# Side-chain choices in a minibinder for a response regulator

The target was a response regulator transcription factor from an unclassified Polynucleobacter, and the sequence used may represent one domain of it.

Target sequence: MLATETLKNKSVVYVIDNDQTIRESFSLLLGENGYAVSCHENAESFLSSLDATKQLSISCALLDVNLSNLSGIDLQRTLINKGINLPLAFVTGSSEVATAVAALKQGAFDYIQKPIQKDVLCNLVAEMLFKAHLDRQKFAEANAIKALFKTLTSREIQILELVVAGRSNKQIGLELNISIKTVEQHRSNIMEKLQVKRPSGLLHLVFKYQKSLPHNQTNYTP

Starting minibinder: DQSGVFRVLGLVRLLIFAKRNPNGTEEYYRWIADELERAYPAVEESITPEFLEYLIDLVDPEAESDIEIARRSFNRARRILREGRRRLRRRNQ

This is the structural model for those sequences.
């Protein structure tokens, strides 16, 4: 991976397991491989640490299912509900297929039964951190696009919707009861505000914007 | 997209996990196989031949399972992956 060593220097691997031996073993192994590790014995400690950092680092998490108080699956739900897009994998002694399916349905990166081999653990962490990097890039792009669309007036949004629907300037003018020249001015302003040079770029940007909006589908689609 | 490739790997691994843990039900096997069938087309142009061979190597031995529901589900997975390999080879000619 091109940026593997760079990602290690910018990253934190969270280990959440109530077994001190597991936390020490993973911390030693991952630390020996250049990863910064933050260990937590329960979900509360992890969540407090994550809030304090405000997720400035690229990060991933290794969770046990059987945690005190709040289970690993409940912790996963809590992260989703908080809008925290953190790659996480379960590394657990649990053999429950229903739990593994539920974890992957909710978007877990992987679900692995203990014991886990050293090379498997290091590869898993590297893959999760790479995904976290990609997700951060997508999030930044989505936010930049949203910021551009927030500069549009209500009238500009109306015109944009009609343009995307394939209406001509004449049709837009008739529908909104404004002149063709006024439509042309609004379209020019829209293109300037959205930083688009060609009309085809406008449709592409609208598609990206629509993709960035919340939706109520399952979390299995890329 | 690499995110989708990781999901396909996760689904294959989940089939293997289900086989190794006898509390898996037909419903869970079916869901995993259905998800794999739905997810694979989205990543077909992103997946490398080497990674696809790796996935096939994970699945092929499991399709010989004595457990009927596991065998059926692994055969579905095997078919999806092998057909994908065939299409990939044709595209690279």
């Amino acid at each position: 991976m091109l940026a593997t060593e760079t990602l290690k220097n910018k990253s934190v691997v969270y280990v959440i397991d109530n077994d001190q031996t597991i936390r020490e073993s993973f911390s030693l192994l991952l630390g020996e491989n250049g990863y910064a590790v933050s260990c937590h014995e329960n979900a509360e400690s992890f969540l407090s640490s994550l809030d304090a950092t405000k997720q400035l680092s690229i990060s991933c998490a290794l969770l046990d299912v059987n945690l005190s108080n709040l289970s690993g699956i409940d912790l996963q739900r809590t992260l989703i509900n908080k809008g925290i897009n953190l790659p996480l994998a379960f590394v657990t002694g649990s053999s429950e297929v229903a739990t593994a399916v539920a974890a992957l349905k909710q978007g877990a990166f992987d679900y692995i039964q203990k014991p886990i081999q050293k090379d498997v653990l290091c590869n898993l962490v590297a893959e999760m951190l790479f995904k976290a990097h990609l997700d951060r890039q997508k999030f930044a792009e989505a936010n930049a696009i949203k910021a551009l669309f927030k500069t549009l007036t209500s009238r500009e949004i109306q015109i944009l919707e009609l343009v995307v629907a394939g209406r001509s300037n004449k049709q837009i003018g008739l529908e909104l009861n404004i002149s063709i020249k006024t439509v042309e001015q609004h379209r020019s302003n829209i293109m300037e505000k959205l930083q688009v040079k060609r009309p085809s770029g406008l449709l592409h940007l609208v598609f990206k914007y629509q993709k960035s909006l919340p939706h109520n589908q399952t979390n299995y689609t890329p | 997209d690499q995110s989708g490739v990781f999901r396909v790997l996760g689904l294959v691994r989940l089939l293997i996990f289900a086989k190794r843990n006898p509390n898996g039900t037909e419903e869970y096997y079916r869901w995993i196989a259905d998800e794999l069938e739905r997810a694979y087309p989205a990543v077909e142009e992103s997946i490398t031949p080497e990674f696809l061979e790796y996935l096939i190597d994970l699945v092929d031995p499991e399709a010989e399972s004595d457990i009927e529901i596991a065998r059926r589900s692994f055969n579905r997975a095997r078919r999806i992956l092998r057909e994908g390999r065939r299409r990939l080879r044709r595209r690279n000619q």

The site on the target combined a hydrophobic helical face (V97, A98, A100, V101 and L104) with a neighbouring loop and strand running from F109 to Q113. Its charged residues included K105, D110, E127 and K131. The binder met this surface with its first two helices and the loop between them.

All structures and outcomes described here were computed, and none was measured in an experiment. Each variant was built on the baseline, meaning the best design up to that point, and every substitution was in the binder.

## 1. N23L

N23L replaced a binder loop asparagine that hydrogen-bonded to the backbone of target S95 and V97. The variant came out behind in the prediction and was dropped. It could not be placed reliably on the target, plausibly because a leucine side chain cannot make those hydrogen bonds.

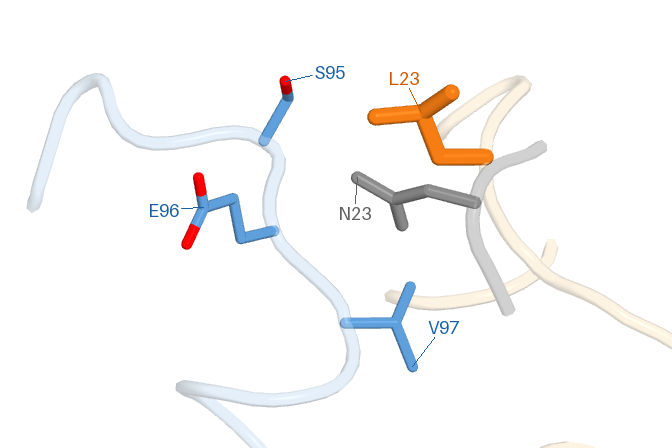
Binder N23L, with the old side chain in gray, the new one in orange, and target S95, E96 and V97 in blue. The close-ups each come from a single predicted structure, whose polar contacts are dashed; the text follows the consensus of the predictions, so the two can differ.

## 2. F6L+R7F+N23V+W31A

Binder F6 lay against target F109 and E127, while R7 only grazed target L104. Binder N23 bonded to the target backbone, and W31 covered target V101 and K105. With all four replaced, the variant underperformed in silico and was set aside. No dependable binding mode emerged. Losing the asparagine may have contributed, but the effects could not be separated.

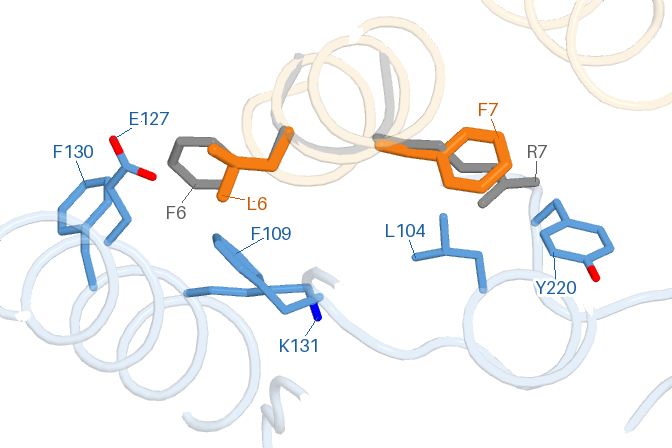
F6L and R7F overlaid on the earlier pose, near target L104, F109, E127 and K131.

## 3. L14W

L14W enlarged a leucine in the binder's first helix that nestled against target A100, V101 and L104. Computed binding went down, so leucine stayed. The variant's placement was uncertain. Tryptophan is also hydrophobic, but its rigid rings probably needed more room than the target helix allowed.

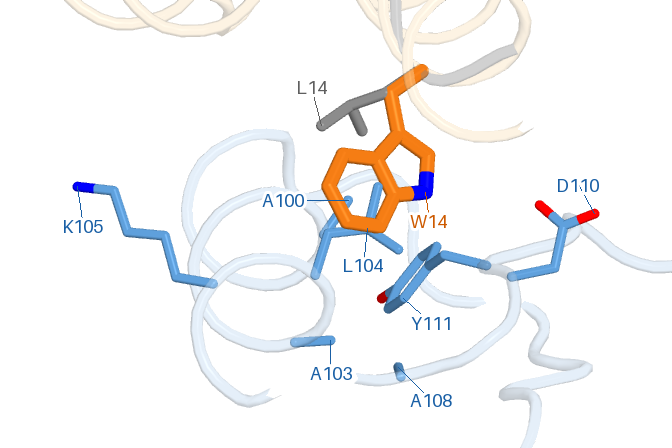
L14W overlaid on the earlier pose, beside target A100, L104 and Y111.

## 4. A18W

Binder A18, late in the first helix, touched target V97. Changing it to tryptophan left the variant behind in the prediction, and alanine was kept. The modelling gave no trustworthy arrangement of the pair. A small side chain here may let the helix approach the target closely.

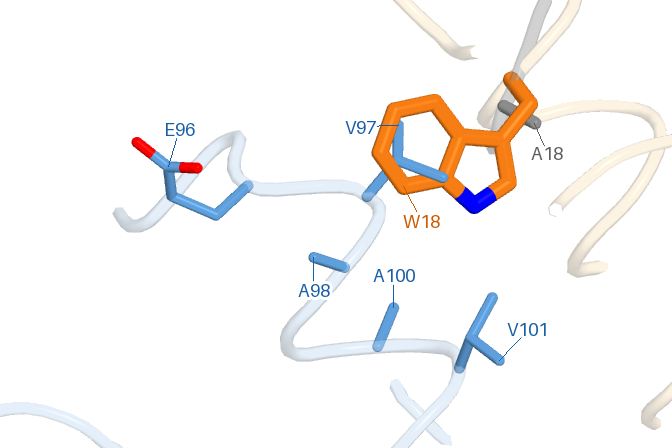
A18W overlaid on the earlier pose, near target V97, A98 and V101.

## 5. G10A

G10A added a methyl group in the binder's first helix, where glycine had made only glancing contact with target L104. Computed binding rose sharply, and this variant became the baseline. The new alanine rested against target D110. Its methyl probably filled a small gap, and because alanine favors helices much more than glycine does, it may also have steadied the main binding helix.

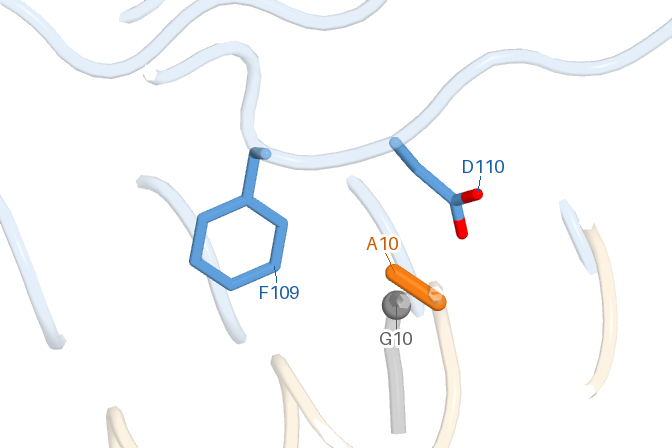
G10A beside target F109 and D110.

## 6. F6L

F6L, now made alone, removed the binder ring that met target F109 and E127. The variant underperformed the baseline in silico and was not kept. Leucine reached the same target residues, so the difference may lie in the quality of the fit: an aromatic ring offers a neighbouring phenylalanine a broader surface.

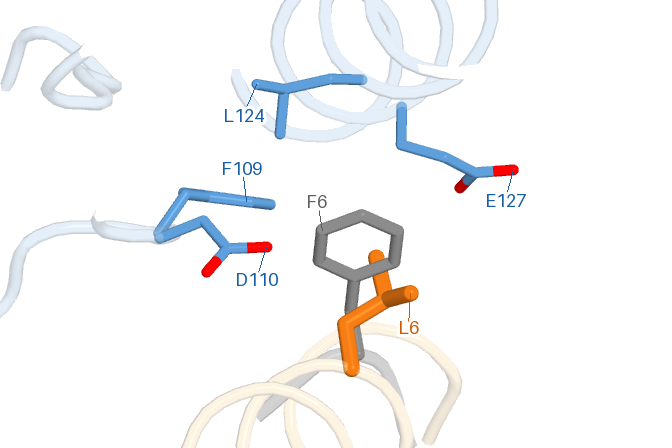
F6L with target F109, D110, L124 and E127.

## 7. A10K

A10K put a long, positively charged side chain where binder A10 touched target D110. It came out far behind in the prediction, and alanine remained. No reliable complex was obtained. A nearby aspartate does not guarantee a salt bridge, and lysine may have been forced to bury its charge without reaching a suitable pairing geometry.

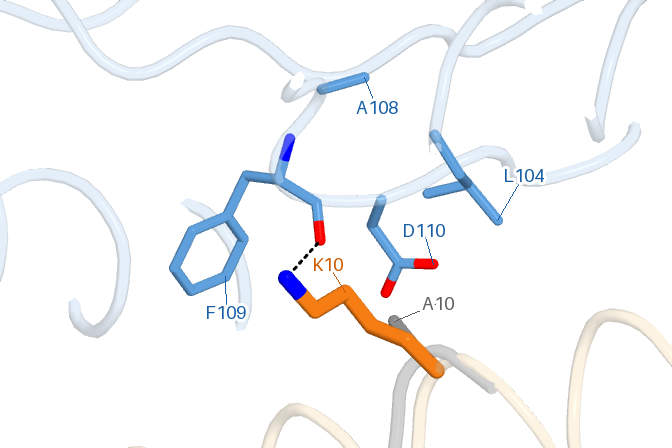
A10K among target L104, A108, F109 and D110.

## 8. L14K+W31Q

Binder L14 contacted target A100, V101 and L104, and binder W31 now lay across target V101, L104 and K105. When they became lysine and glutamine, computed binding fell steeply, leaving the baseline unchanged. The variant had no well-defined position on the target. Polar groups likely made poor partners for this hydrophobic face, though neither substitution was tested alone.

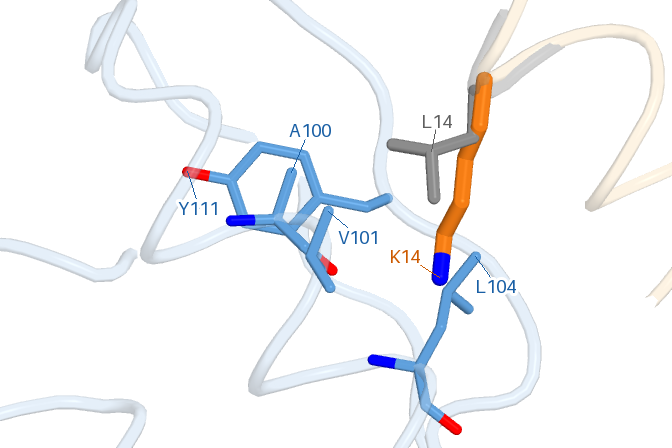
L14K overlaid on the earlier pose, facing target A100, V101, L104 and Y111.

## 9. F6I+N23Y

This pair changed binder F6, next to target F109 and E127, and binder N23, which in this baseline hydrogen-bonded to target E96 and the V97 backbone. The variant underperformed by a wide margin in silico and was discarded. Its contacts could not be assigned with confidence. Tyrosine is probably too long to reproduce asparagine's bonds, and isoleucine lacks the aromatic surface, so either could have contributed.

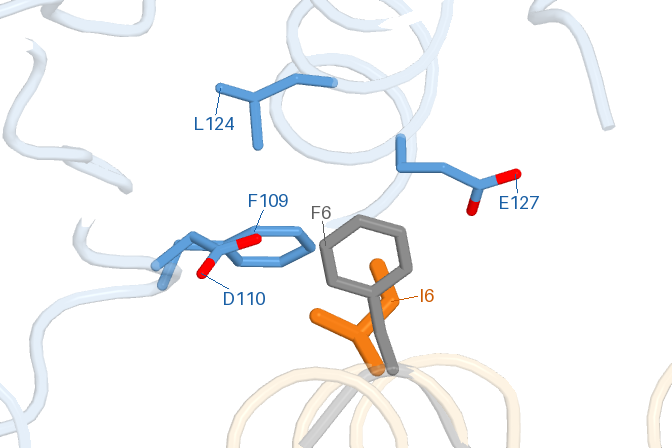
F6I overlaid on the earlier pose, near target F109, D110, L124 and E127.

## 10. S3D+F6L+Y28D+R86E

Binder S3 touched target K131, F6 met target F109 and E127, and Y28 in the second helix covered target V97, A98 and V101. Binder R86, in the fourth helix, had no lasting contact. Together the four substitutions came out ahead in the prediction, and all entered the baseline.

Binder D3 formed a salt bridge with target K131, although it also sat near the like-charged target D135. Binder L6 kept the old partners, D28 touched target A98 and V101, and binder I32 newly reached target V101. The salt bridge is a plausible source of the gain, but no substitution can be credited individually. F6L had been unfavorable alone and may simply have been carried by the others.

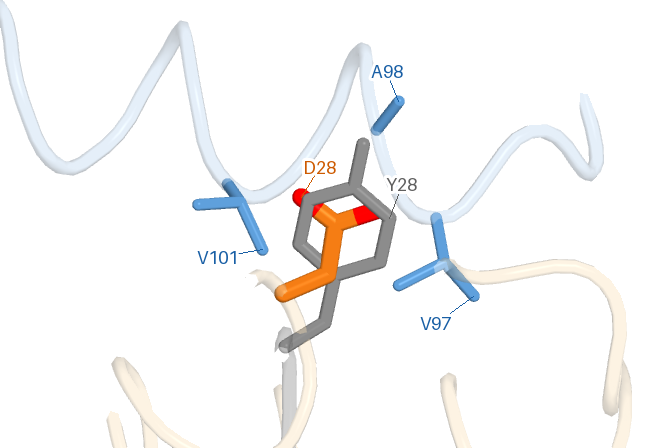
Y28D beside target V97, A98 and V101.

## 11. A10G+L14V

Both substitutions trimmed the binder's first helix, where A10 met target D110 and L14 met target A100, V101 and L104. Computed binding dropped greatly, and neither was retained. Glycine only brushed target L104, valine no longer reached target V101, and binder L6 lost touch with target E127. Undoing G10A probably accounted for much of the loss, with the shorter valine perhaps adding to it.

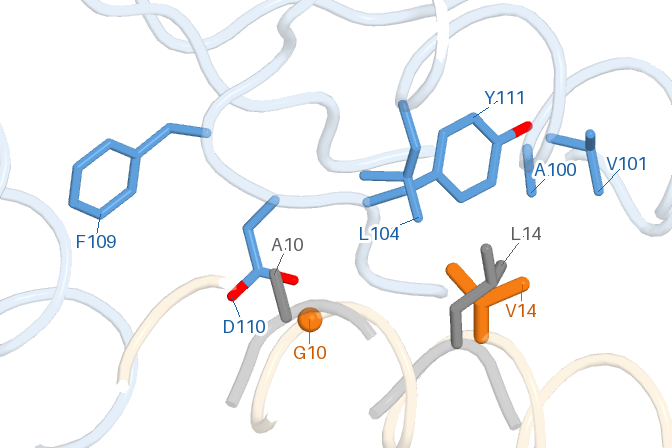
L14V and A10G with target A100, V101, L104 and D110.

## 12. A63P

A63P altered a binder loop residue with no persistent target contact. The variant was about level with the baseline in the prediction and was not adopted. Proline made no steady contact either, and the loop apparently tolerated its more restricted backbone.

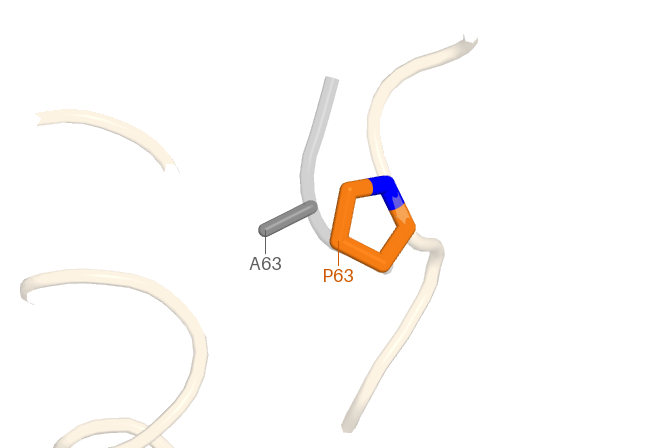
A63P, with no target residue near enough to be drawn.

## 13. D3A+R7Y

Binder D3 paired with target K131 while lying near target D135, and binder R7 skimmed target L104 and A108. Replacing them with alanine and tyrosine put the variant far behind in the prediction, so the baseline stood. No convincing placement was found. Alanine cannot form the salt bridge, but a tyrosine at binder position 7 could also have disturbed the fit.

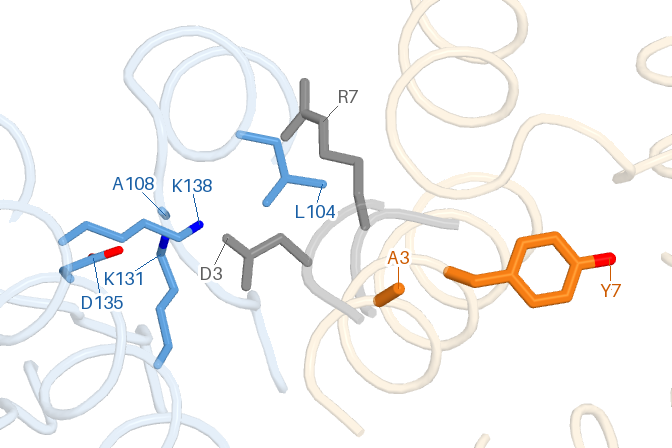
D3A and R7Y overlaid on the earlier pose, near target L104, A108, K131 and D135.

## 14. F17I

F17I replaced a ring in the binder's first helix that spanned target S95, E96, V97, A100, Y111 and Q113. Computed binding went down, and phenylalanine was retained. Of those target residues, isoleucine kept only S95, Y111 and Q113. Binder A10 and R13 gained contacts with target L104 and I112, respectively, but binder D3 lost its salt bridge and N23 its bond to the target S95 backbone. The smaller, branched residue seems to have let the binder shift.

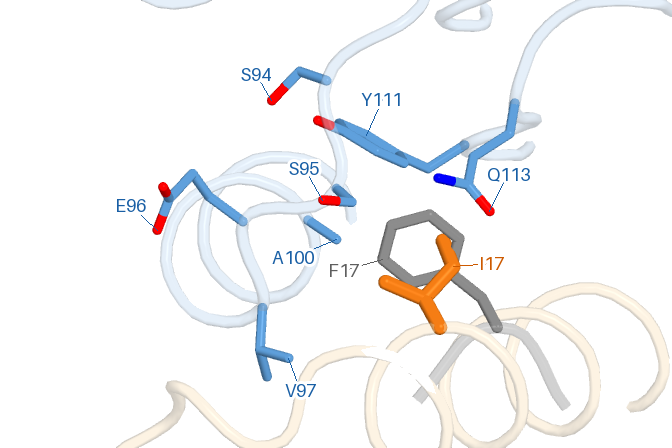
F17I among target S95, E96, V97, A100, Y111 and Q113.

## 15. D28L

D28L exchanged the binder aspartate adjoining target A98 and V101 for a hydrophobic residue. The variant underperformed heavily in silico, and aspartate stayed. No reliable geometry was available, and the earlier contacts do not explain the loss. Since tyrosine had also fitted here, size alone is an unlikely cause; a polar group may matter.

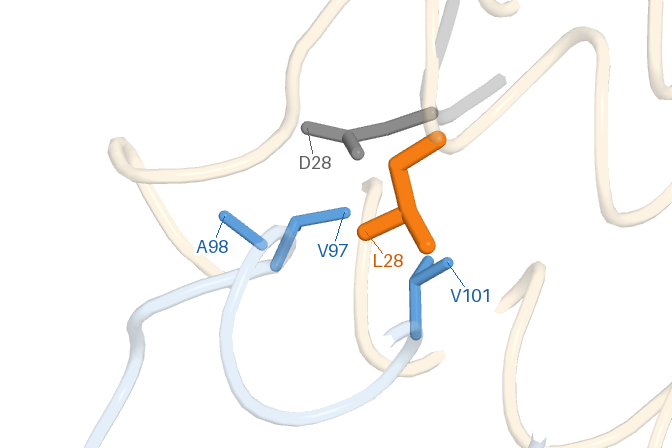
D28L overlaid on the earlier pose, beside target V97, A98 and V101.

## 16. L6V+F17L+A18I+W31I

Binder L6 contacted target F109 and E127, and F17 bridged the target's S95 loop and Y111 strand. Binder A18 met target V97, and W31 covered target V101, L104 and K105. With all four exchanged, computed binding fell a long way and the variant was dropped. Its binding mode was unresolved. Every new residue was hydrophobic, which suggests that shape mattered as well, though no single substitution could be blamed.

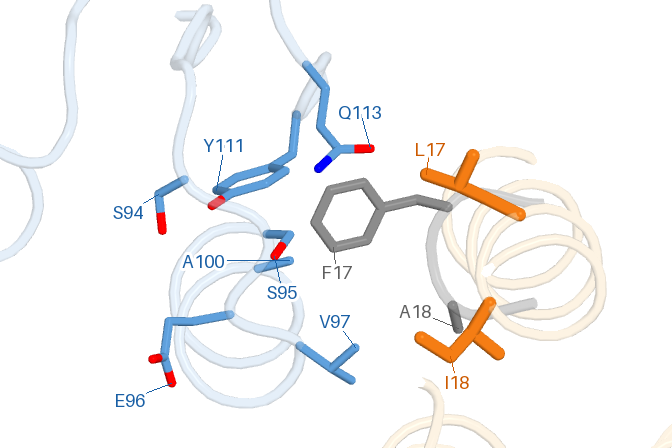
F17L and A18I near target S95, V97, A100, Y111 and Q113.

## 17. L15A+I67N

Neither binder L15, in the first helix, nor binder I67, in a loop, was in steady contact with the target. The variant carrying alanine and asparagine outperformed the baseline in silico and replaced it. The new residues made no lasting target contact either, so the contacts do not explain the gain. An indirect effect on the binder's fold is possible.

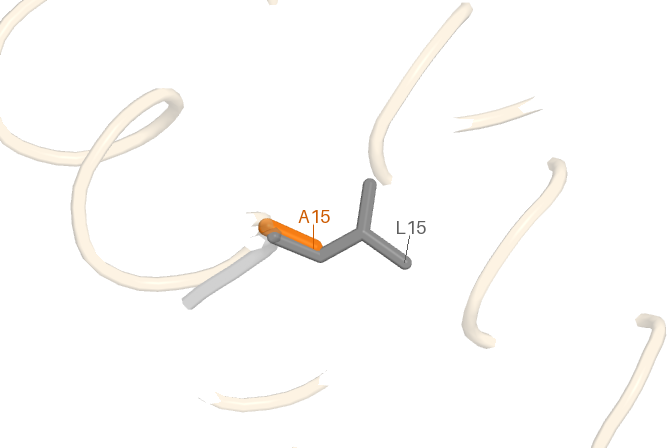
L15A, with no target residue within drawing distance.

## 18. A10Y

A10Y introduced an aromatic side chain where binder A10 rested against target D110. It came out behind in the prediction, so alanine was kept. Tyrosine touched target F109 and D110 and hydrogen-bonded to target E127, while binder L6 lost its contact with target F109. The ring apparently made room for itself at a neighbour's expense, so its new contacts brought no net benefit.

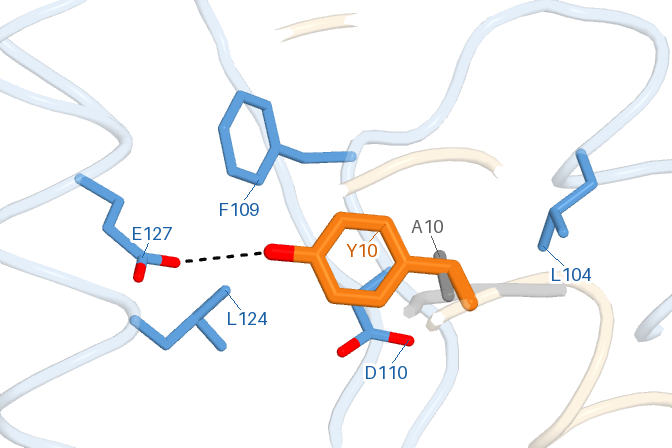
A10Y with target L104, F109, D110, L124 and E127.

## The best design and what the predictions favor

The best design was variant 17, which came out far ahead of the start in the prediction. It carried S3D+F6L+G10A+L15A+Y28D+I67N+R86E.

Final minibinder: DQDGVLRVLALVRLAIFAKRNPNGTEEDYRWIADELERAYPAVEESITPEFLEYLIDLVDPEAESDNEIARRSFNRARRILREGRERLRRRNQ

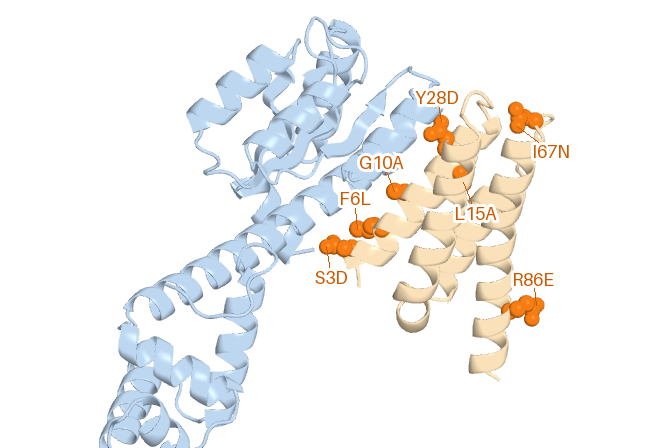
The final complex, with the target in pale blue, the binder in pale orange, and side chains that differ from the start as orange spheres.

The predictions favored a closely fitted first helix on the binder: alanine at position 10 against target D110, leucine at 14 on the hydrophobic target helix, phenylalanine at 17 reaching across to the target strand, and a small residue at 18 beside target V97. Alanine at 10 gave the only gain traced to a single substitution. Beyond that helix, they favored asparagine at binder position 23 for hydrogen bonds to the target backbone.

Other preferences were less certain. Binder W31 over target V101, L104 and K105, and binder D3 opposite target K131, were changed only in combinations. The salt bridge from binder R13 to target D110 was never tested. At binder position 28, aspartate was strongly preferred to leucine in silico. At binder position 6, phenylalanine beat leucine in the direct comparison, even though the best design carried leucine.

The changes to avoid, according to these predictions, were glycine, lysine or tyrosine at binder position 10, tryptophan at 14 or 18, loss of the ring at 17, and loss of the asparagine at 23. Polar replacements at 14 and 31, made together, were also strongly disfavored.